# Substitutions in a nanobody modelled against an RCK domain protein

The target was the RCK C-terminal domain-containing protein from Prolixibacter bellariivorans.

Target sequence: MLIPKQNNILNEIPNLEIIALKVEPISPLISQSLAEVQFRRTCGVTLLALKRGEELHEHPPANTIFREGDIAYVLGKPEQVARAVELFAHAGAE

Starting nanobody (VHH), numbered sequentially: DVQLVESGGGLVQPGGSLRLSCAASESLSSIRNVAWYRQGPGEQRELVAVINSLGGTYYADSVKGRFTISRDNAKNMVYLLMSNLRPEDTAVYYCNRWGSGPWGQGTQVTVSS

This is the structural model for those sequences.
């Protein structure tokens, strides 16, 4: 990546990010399952893992239900991640 | 089981406003998340907005800043106030629990000049 190339690789490859998002108390996610939320369809991100307390659950099953304080690790483009951020923490004032 | 019934659709000019209603057959407070969806001609149903029992909301990018979801548990009603309507907002609108079927009849919103 640091070696100069003739091609503009960054313009041709999606700029994917992995970010950790905490389920805040006002989040609509609380009490919803992964199957119900449909992250890929709702905001375009993929859920990679869920941390609950000290436990990390990779590839959580579709019937997993969100609780306050859960930390979701999501993969997506910056604009998709921005939509996911609103879902986890947004109270309508931001 | 609590039924949710949509109403308030109609024909509106671009830039106009319309308020949709979602009436619960029993206590709405037993439903944590209520969502509005829409389905345009030949399109898949898409999430428009969500409101939880604490007033937390989520909006799809396409409607953010133009639509407002609200909830009145005492009246067993959820509302979708749609402002600055565009032709691409034309769809059948449904309210339901977030992520659940079965779907009701919906209410048609048509935005045309």
């Amino acid at each position: 990546m640091l070696i100069p190339k003739q091609n503009n690789i960054l313009n041709e490859i999606p700029n994917l990010e992995i970010i950790a998002l905490k389920v805040e108390p006002i989040s609509p996610l609380i009490s919803q399952s992964l199957a119900e939320v449909q992250f890929r369809r709702t905001c375009g991100v993929t859920l990679l893992a869920l941390k609950r307390g000290e436990e990390l659950h990779e590839h959580p099953p579709a019937n997993t239900i969100f609780r306050e304080g859960d930390i979701a690790y999501v993969l997506g483009k910056p604009e998709q991640v921005a939509r996911a951020v609103e879902l986890f923490a947004h109270a309508g004032a931001e | 089981d609590v039924q949710l019934v949509e109403s308030g659709g109609g024909l509106v000019q671009p830039g106009g406003s319309l308020r949709l209603s979602c009436a619960a057959s029993e206590s709405l407070s037993s439903i944590r998340n209520v969502a509005w969806y829409r389905q345009g001609p030949g399109e898949q149903r898409e999430l428009v907005a969500v409101i939880n029992s604490l007033g937390g909301t989520y909006y799809a990018d396409s409607v953010k800043g133009r639509f407002t979801i609200s909830r009145d548990n005492a009246k067993n009603m959820v509302y979708l106030l749609m402002s600055n309507l565009r032709p691409e907002d034309t769809a059948v609108y449904y309210c339901n629990r977030w992520g659940s079927g079965p779907w009701g009849q919906g209410t048609q919103v048509t935005v045309s000049s």

All structures and changes in binding described here were predicted, and none was measured.

## 1. Candidate N52L

The substitution N52L replaced Asn52 in CDR2, which hydrogen-bonded to the backbone of target Ile26 and rested against Pro28. The candidate greatly underperformed the starting design in silico and was discarded. No reliable complex emerged, possibly because leucine's side chain cannot form that bond.

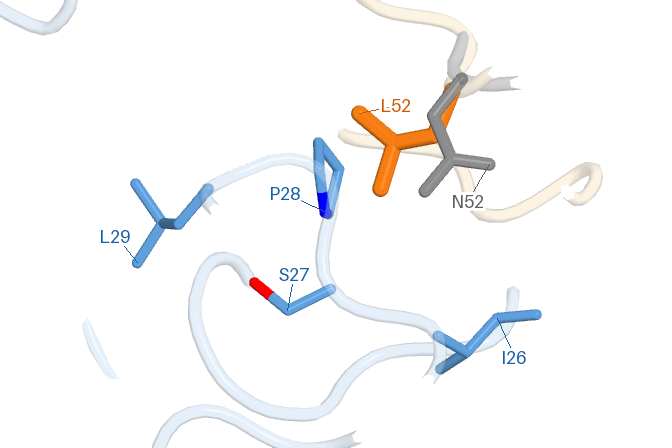
N52L overlaid on the earlier pose, with the old side chain gray, the new one orange, and target residues Ile26 to Leu29 blue. Dashes in these pictures mark polar contacts in a single prediction; the text counts only contacts that most of the models share.

## 2. Candidate G56M

G56M added a side chain at CDR2 Gly56, which only grazed target Ile26 and Pro28. It underperformed the starting design by a wide computed margin and was dropped. Its placement was uncertain, leaving no contacts to explain the result.

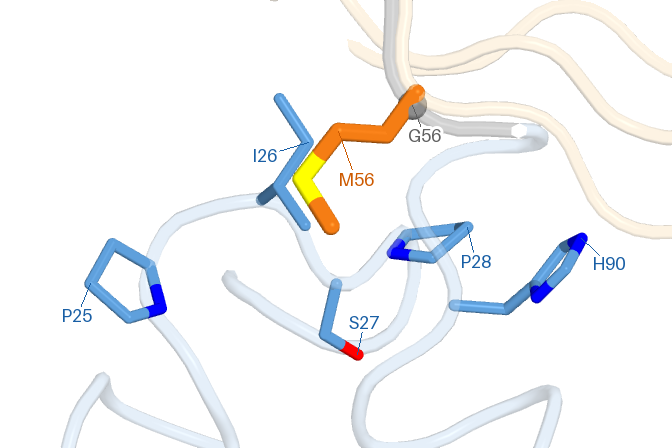
G56M superimposed on the earlier pose near target Ile26 and Pro28.

## 3. Candidate Y58F

Y58F removed the hydroxyl from CDR2 Tyr58, which lay against target helix residues Thr42, Glu86 and Leu87. This candidate outperformed the starting sequence in silico and became the working design. Phe58 kept those contacts and added target Cys43, suggesting that this partly nonpolar patch suited a ring with no hydroxyl to desolvate.

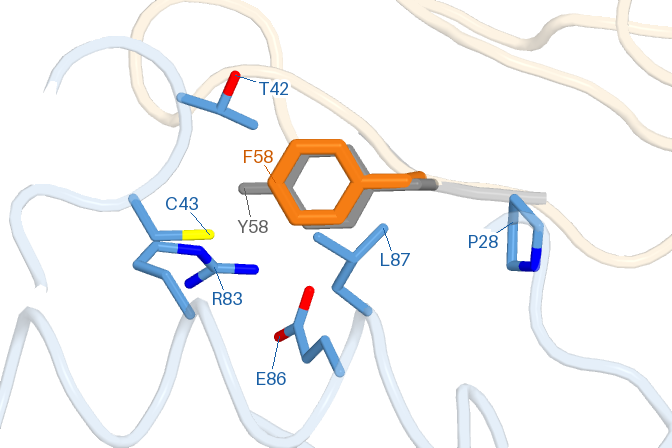
Y58F beside target Thr42, Cys43, Glu86 and Leu87.

## 4. Candidate L54R

In the working design, CDR2 Leu54 lightly brushed target Pro25 and Ile26. Its substitution, L54R, underperformed in silico and was not kept. Arg54 packed against both residues and hydrogen-bonded to the Pro25 backbone, so the contacts did not explain the decline.

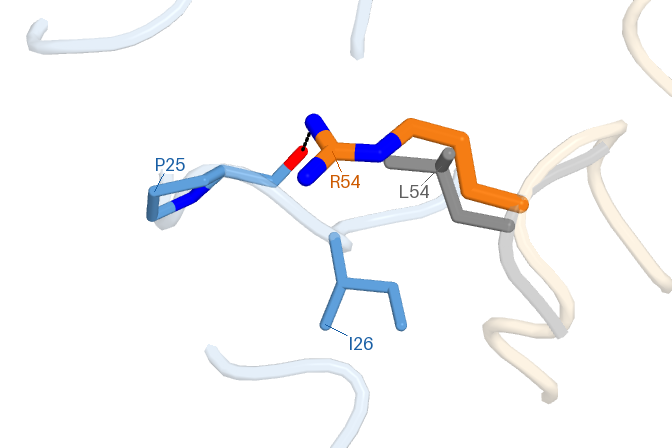
L54R beside target Pro25 and Ile26.

## 5. Candidate F58L/Y59R

F58L/Y59R altered two CDR2 residues: Phe58, seated on target Thr42, Cys43, Glu86 and Leu87, and Tyr59, in marginal contact with target Arg83. The pair underperformed severely in silico and was set aside. No dependable pose was found. Losing the ring at 58 or bringing a positive charge near target Arg83 could each have contributed.

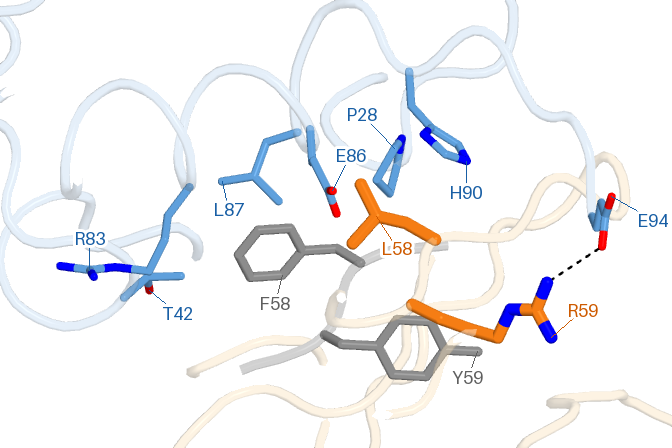
F58L/Y59R with target Thr42, Arg83, Glu86 and Leu87.

## 6. Candidate L54E/W98F

L54E/W98F changed Leu54, at the edge of target Pro25 and Ile26, and CDR3 Trp98. The tryptophan contacted target Pro28, Leu29, Gln32, Val37 and Leu87, and its backbone hydrogen-bonded to Gln32. In silico, the candidate greatly underperformed the working design, which was retained. The complex was poorly defined, perhaps owing to the smaller ring or to a carboxylate beside nonpolar residues.

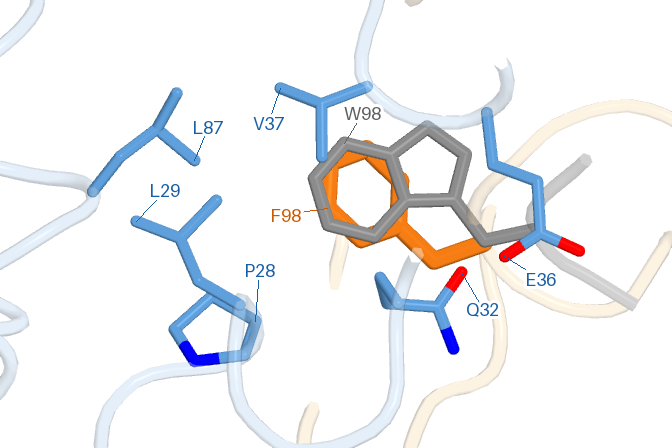
W98F among target Pro28, Leu29, Gln32, Val37 and Leu87.

## 7. Candidate R32F

R32F replaced CDR1 Arg32, which leaned on target Ile30 and hydrogen-bonded to its backbone. The substitution underperformed heavily in silico and was rejected. The nanobody could not be placed reliably. A rigid ring without hydrogen-bond donors was plausibly a poor match for exposed loop backbone.

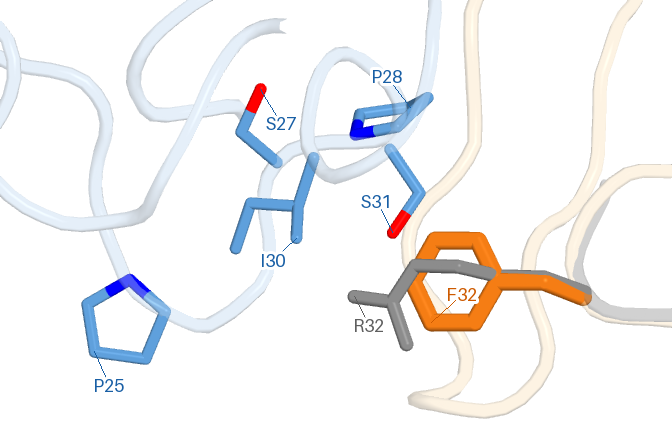
R32F overlaid on the earlier pose near target Ser27 and Ile30.

## 8. Candidate T57H/G99Y

T57H/G99Y enlarged CDR2 Thr57, which skimmed target Pro28 and His90, and CDR3 Gly99, which skimmed target Gln32 and Glu36. The candidate underperformed in silico, leaving the working design unchanged. His57 made little contact, while Tyr99 packed against target Glu36 and binder Val50 against target Pro28. However, binder Arg32 lost its hydrogen bond to target Ile30, suggesting a shift that outweighed the added packing.

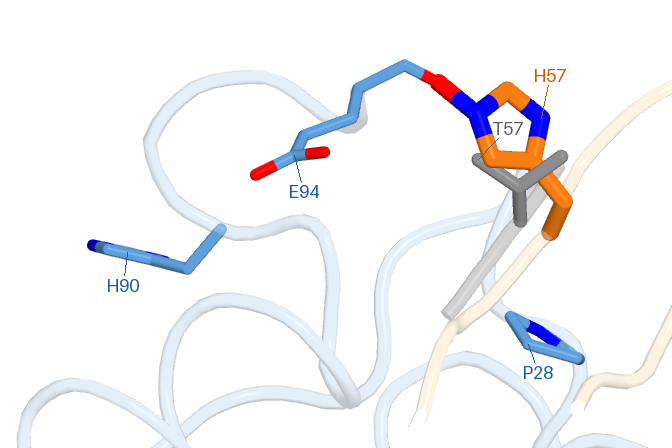
T57H with target Pro28, His90 and Glu94.

## 9. Candidate G56M/S100R

G56M/S100R changed Gly56, still only grazing target Ile26 and Pro28, and CDR3 Ser100, which had no persistent target contact. Together they outperformed the working design in silico, and both were carried forward.

Met56 packed against target Ile26 and Ala89. Arg100 lay against target Glu36, formed a salt bridge with it and hydrogen-bonded to the Ser31 backbone. These gains probably outweighed a lost hydrogen bond between binder Asn52 and the backbone of target Ser27. G56M had fared very differently in candidate 2, so its effect apparently depended on Arg100, Phe58 or both.

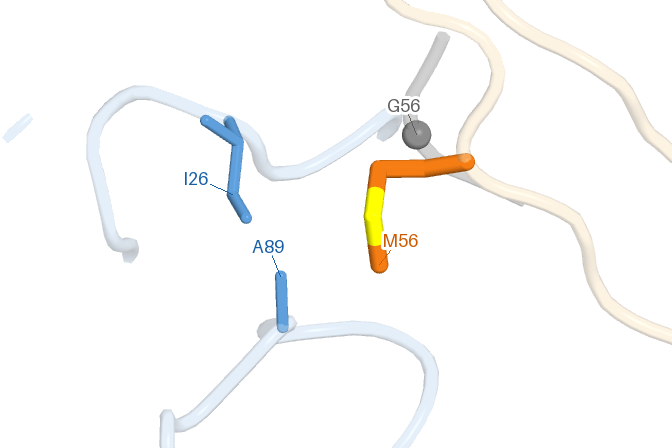
G56M beside target Ile26 and Ala89.

## 10. Candidate F58Y/W98F

F58Y/W98F altered Phe58, now touching target Thr42, Cys43, Arg83, Glu86 and Leu87, and Trp98, which spanned the target's Pro28 loop, Val37 and Leu87. This combination greatly underperformed in silico and was not adopted. No credible pose remained. The restored hydroxyl and the smaller ring may both have disturbed packing around target Leu87.

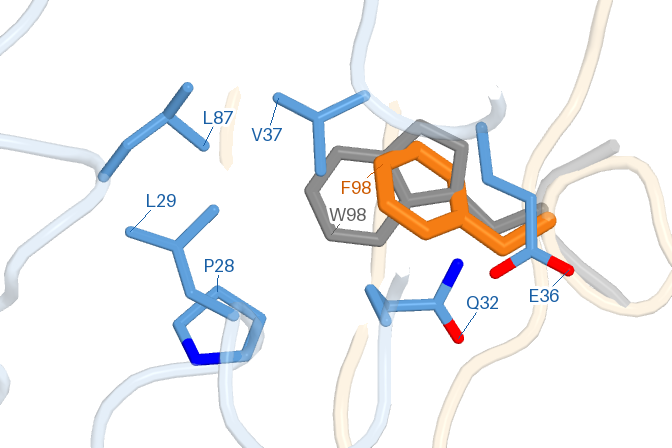
W98F superimposed on the earlier pose near target Pro28, Val37 and Leu87.

## 11. Candidate R100F

R100F removed the arginine that engaged target Glu36 and the Ser31 backbone. The working design far outperformed this candidate in silico and was kept. The variant had no well-defined placement, probably because phenylalanine could supply neither the salt bridge nor the side-chain hydrogen bond.

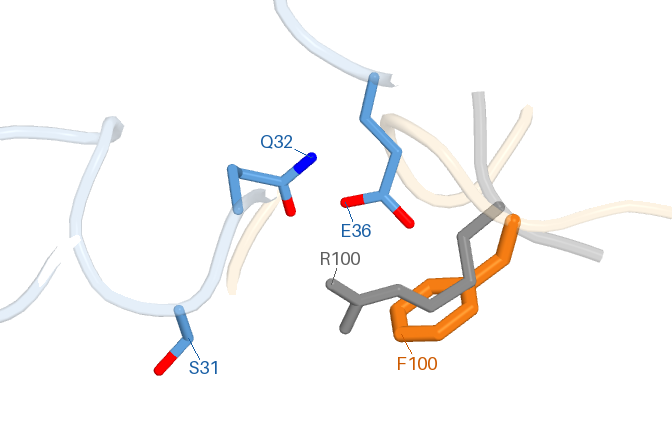
R100F overlaid on the earlier pose beside target Ser31, Gln32 and Glu36.

## 12. Candidate N33D

N33D replaced CDR1 Asn33, which sat against target Pro28 and hydrogen-bonded to its backbone and to Gln32. It underperformed sharply in silico and was discarded. No trustworthy complex was obtained. Aspartate has nearly the same shape, so the likely cause was the exchange of a hydrogen-bond donor for a negative charge near a backbone carbonyl.

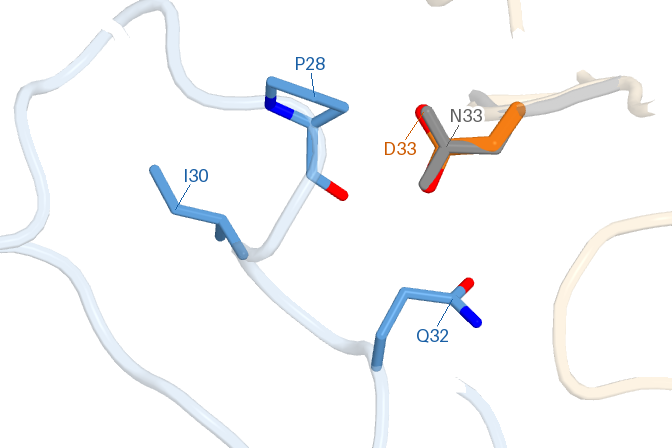
N33D placed on the earlier pose beside target Pro28, Ile30 and Gln32.

## 13. Candidate N33L/G99K

N33L/G99K changed Asn33, the partner of target Pro28 and Gln32, and Gly99, which scarcely reached target Glu36. The pair underperformed by a large margin in silico, and neither was retained. The pose was unresolved. Leucine's lack of a polar group offered one explanation, although an effect of Lys99 could not be excluded.

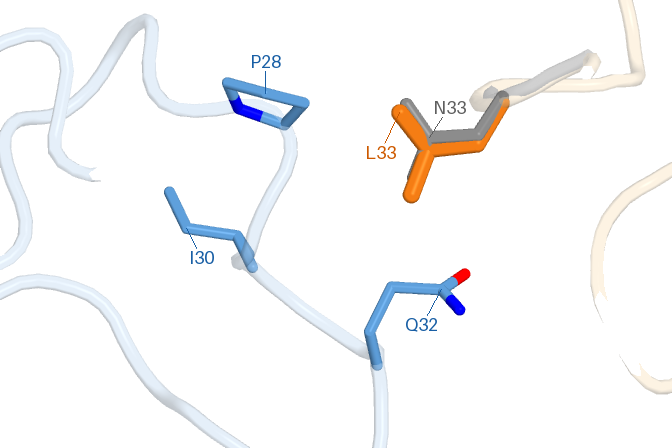
N33L overlaid on the earlier pose near target Pro28 and Gln32.

## 14. Candidate N33Y/R100N

N33Y/R100N replaced both Asn33, bonded to target Pro28 and Gln32, and Arg100, bonded to target Ser31 and Glu36. In silico it underperformed severely, and the working design stood. No reliable arrangement was predicted. Tyrosine may have crowded the target loop, while asparagine lacked the charge for a salt bridge.

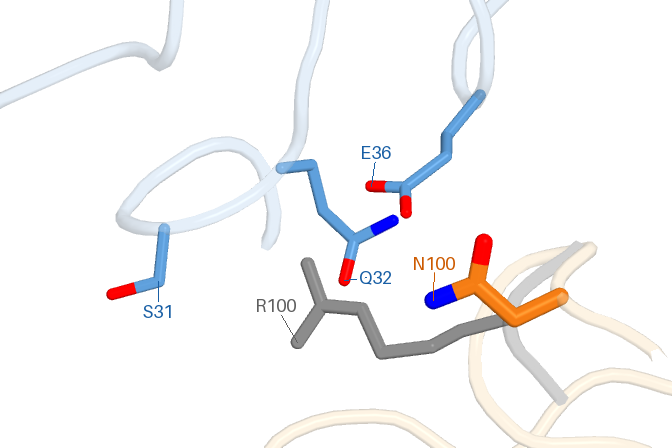
R100N superimposed on the earlier pose near target Ser31 and Glu36.

## 15. Candidate R32L/N33D

R32L/N33D altered adjacent CDR1 residues. Arg32 now hydrogen-bonded to the backbone of target Ser27 and Ile30, and Asn33 to target Pro28 and Gln32. The candidate greatly underperformed in silico and was dropped. Its placement was uncertain, as with N33D alone, so it revealed little about Leu32.

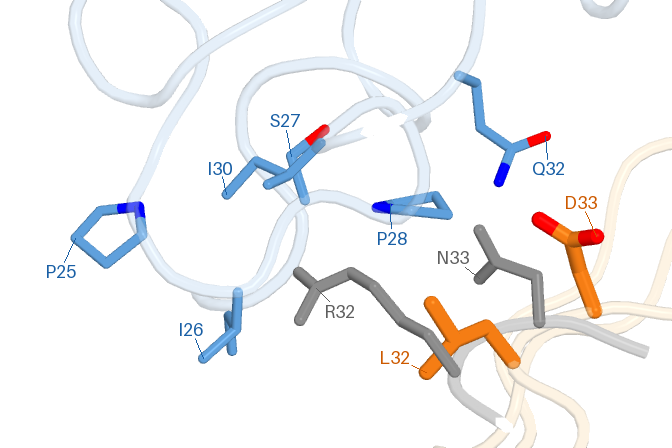
R32L/N33D with target Ser27, Pro28, Ile30 and Gln32.

## 16. Candidate W98F

W98F alone reduced the ring of Trp98, which contacted target Pro28, Leu29, Gln32, Val37 and Leu87. It underperformed heavily in silico, so tryptophan stayed. No dependable pose survived, showing that this substitution needed no partner to disrupt the modelled complex. Phenylalanine was probably too small to bridge the target's loop and helices.

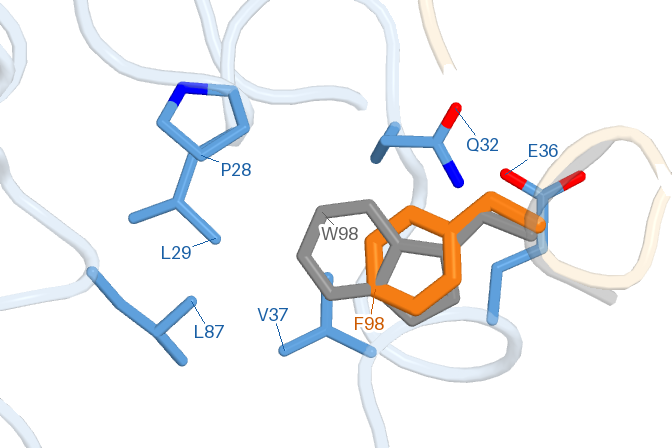
W98F placed on the earlier pose among target Pro28, Leu29, Gln32, Val37 and Leu87.

## 17. Candidate M56G/F58W

M56G/F58W removed the Met56 side chain from target Ile26 and Ala89 and enlarged Phe58 on the target's helical patch. The candidate underperformed in silico and was not kept. Gly56 only brushed target Ile26 and His90. Trp58 hydrogen-bonded to the backbone of target Arg83 but no longer packed against it or Cys43. Reduced packing at either position could have been responsible.

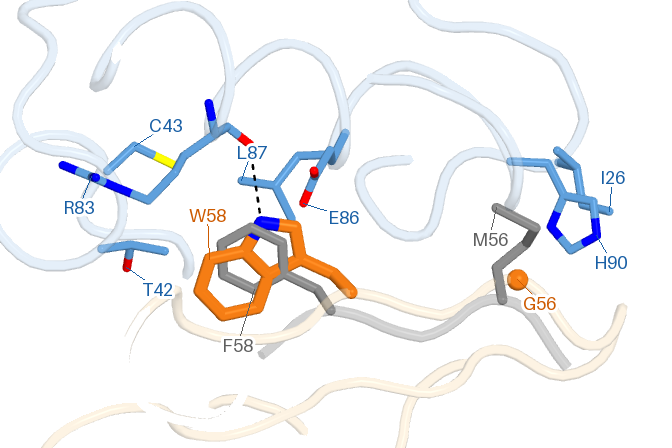
M56G/F58W with target Ile26, Thr42, Cys43, Arg83 and Leu87.

## 18. Candidate M56V/R100K

M56V/R100K exchanged Met56, resting on target Ile26 and Ala89, and Arg100, paired with target Ser31 and Glu36. This candidate outperformed the working design in silico and replaced it. Val56 packed against target Ile26 and Pro28, while Lys100 preserved the packing, salt bridge and hydrogen bond. Compact valine may have fitted the loop better, but neither substitution was tested alone.

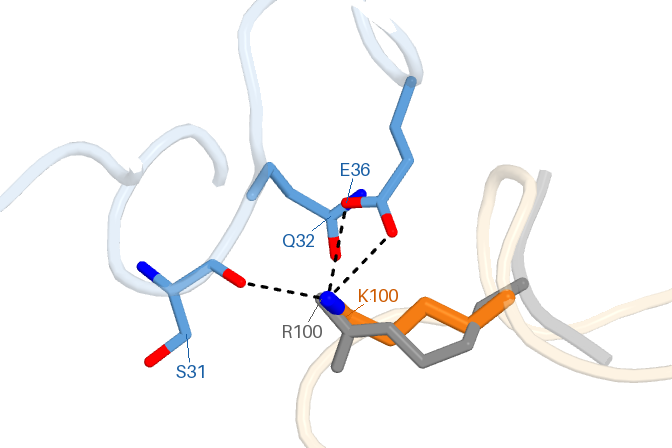
R100K beside target Ser31, Gln32 and Glu36.

## 19. Candidate R97Y

R97Y replaced CDR3 Arg97, which made only glancing contact with target Gln32. It underperformed in silico and was rejected. Tyr97 touched the same residue just as lightly, so the contacts offered no explanation.

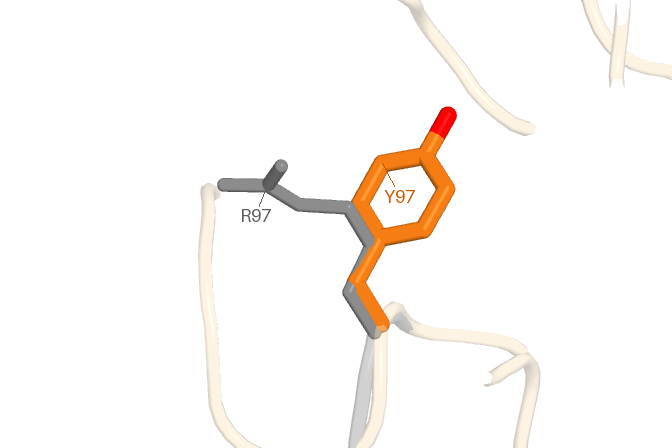
R97Y, with no target residue close enough to be drawn.

## Final design and predicted preferences

The best design was candidate 18, carrying G56V/Y58F/S100K relative to the start. It far outperformed the starting nanobody in silico, and its interface was predicted with confidence.

Final sequence: DVQLVESGGGLVQPGGSLRLSCAASESLSSIRNVAWYRQGPGEQRELVAVINSLGVTFYADSVKGRFTISRDNAKNMVYLLMSNLRPEDTAVYYCNRWGKGPWGQGTQVTVSS

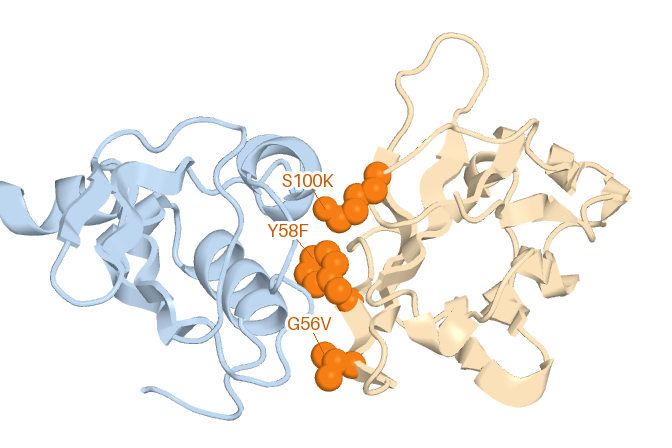
The final complex, with the target pale blue, the binder pale orange and the G56V/Y58F/S100K side chains as orange spheres.

The predictions favored hydrogen-bond donors along the target loop from Ile26 to Gln32, supplied by binder Arg32, Asn33 and Asn52. They also favored two specific aromatics: Trp98, spanning that loop and target Val37 and Leu87, and Phe58, on the helical patch around target Cys43. The best combination added a compact nonpolar residue at 56 against target Ile26 and Pro28, and a positive residue at 100 facing target Glu36. Framework Arg45, Asp61 and Lys64 contacted target Arg41, Arg83 and Glu86, respectively, but were never varied.

The predictions argued against nonpolar replacements for the loop-binding donors, an acid at 33, a smaller ring at 98 and loss of the charge at 100. Extra contacts at binder positions 54 and 99 came with poorer predicted binding, so the favored binder kept its central hydrogen bonds and aromatic fit ahead of adding bulk at those edges.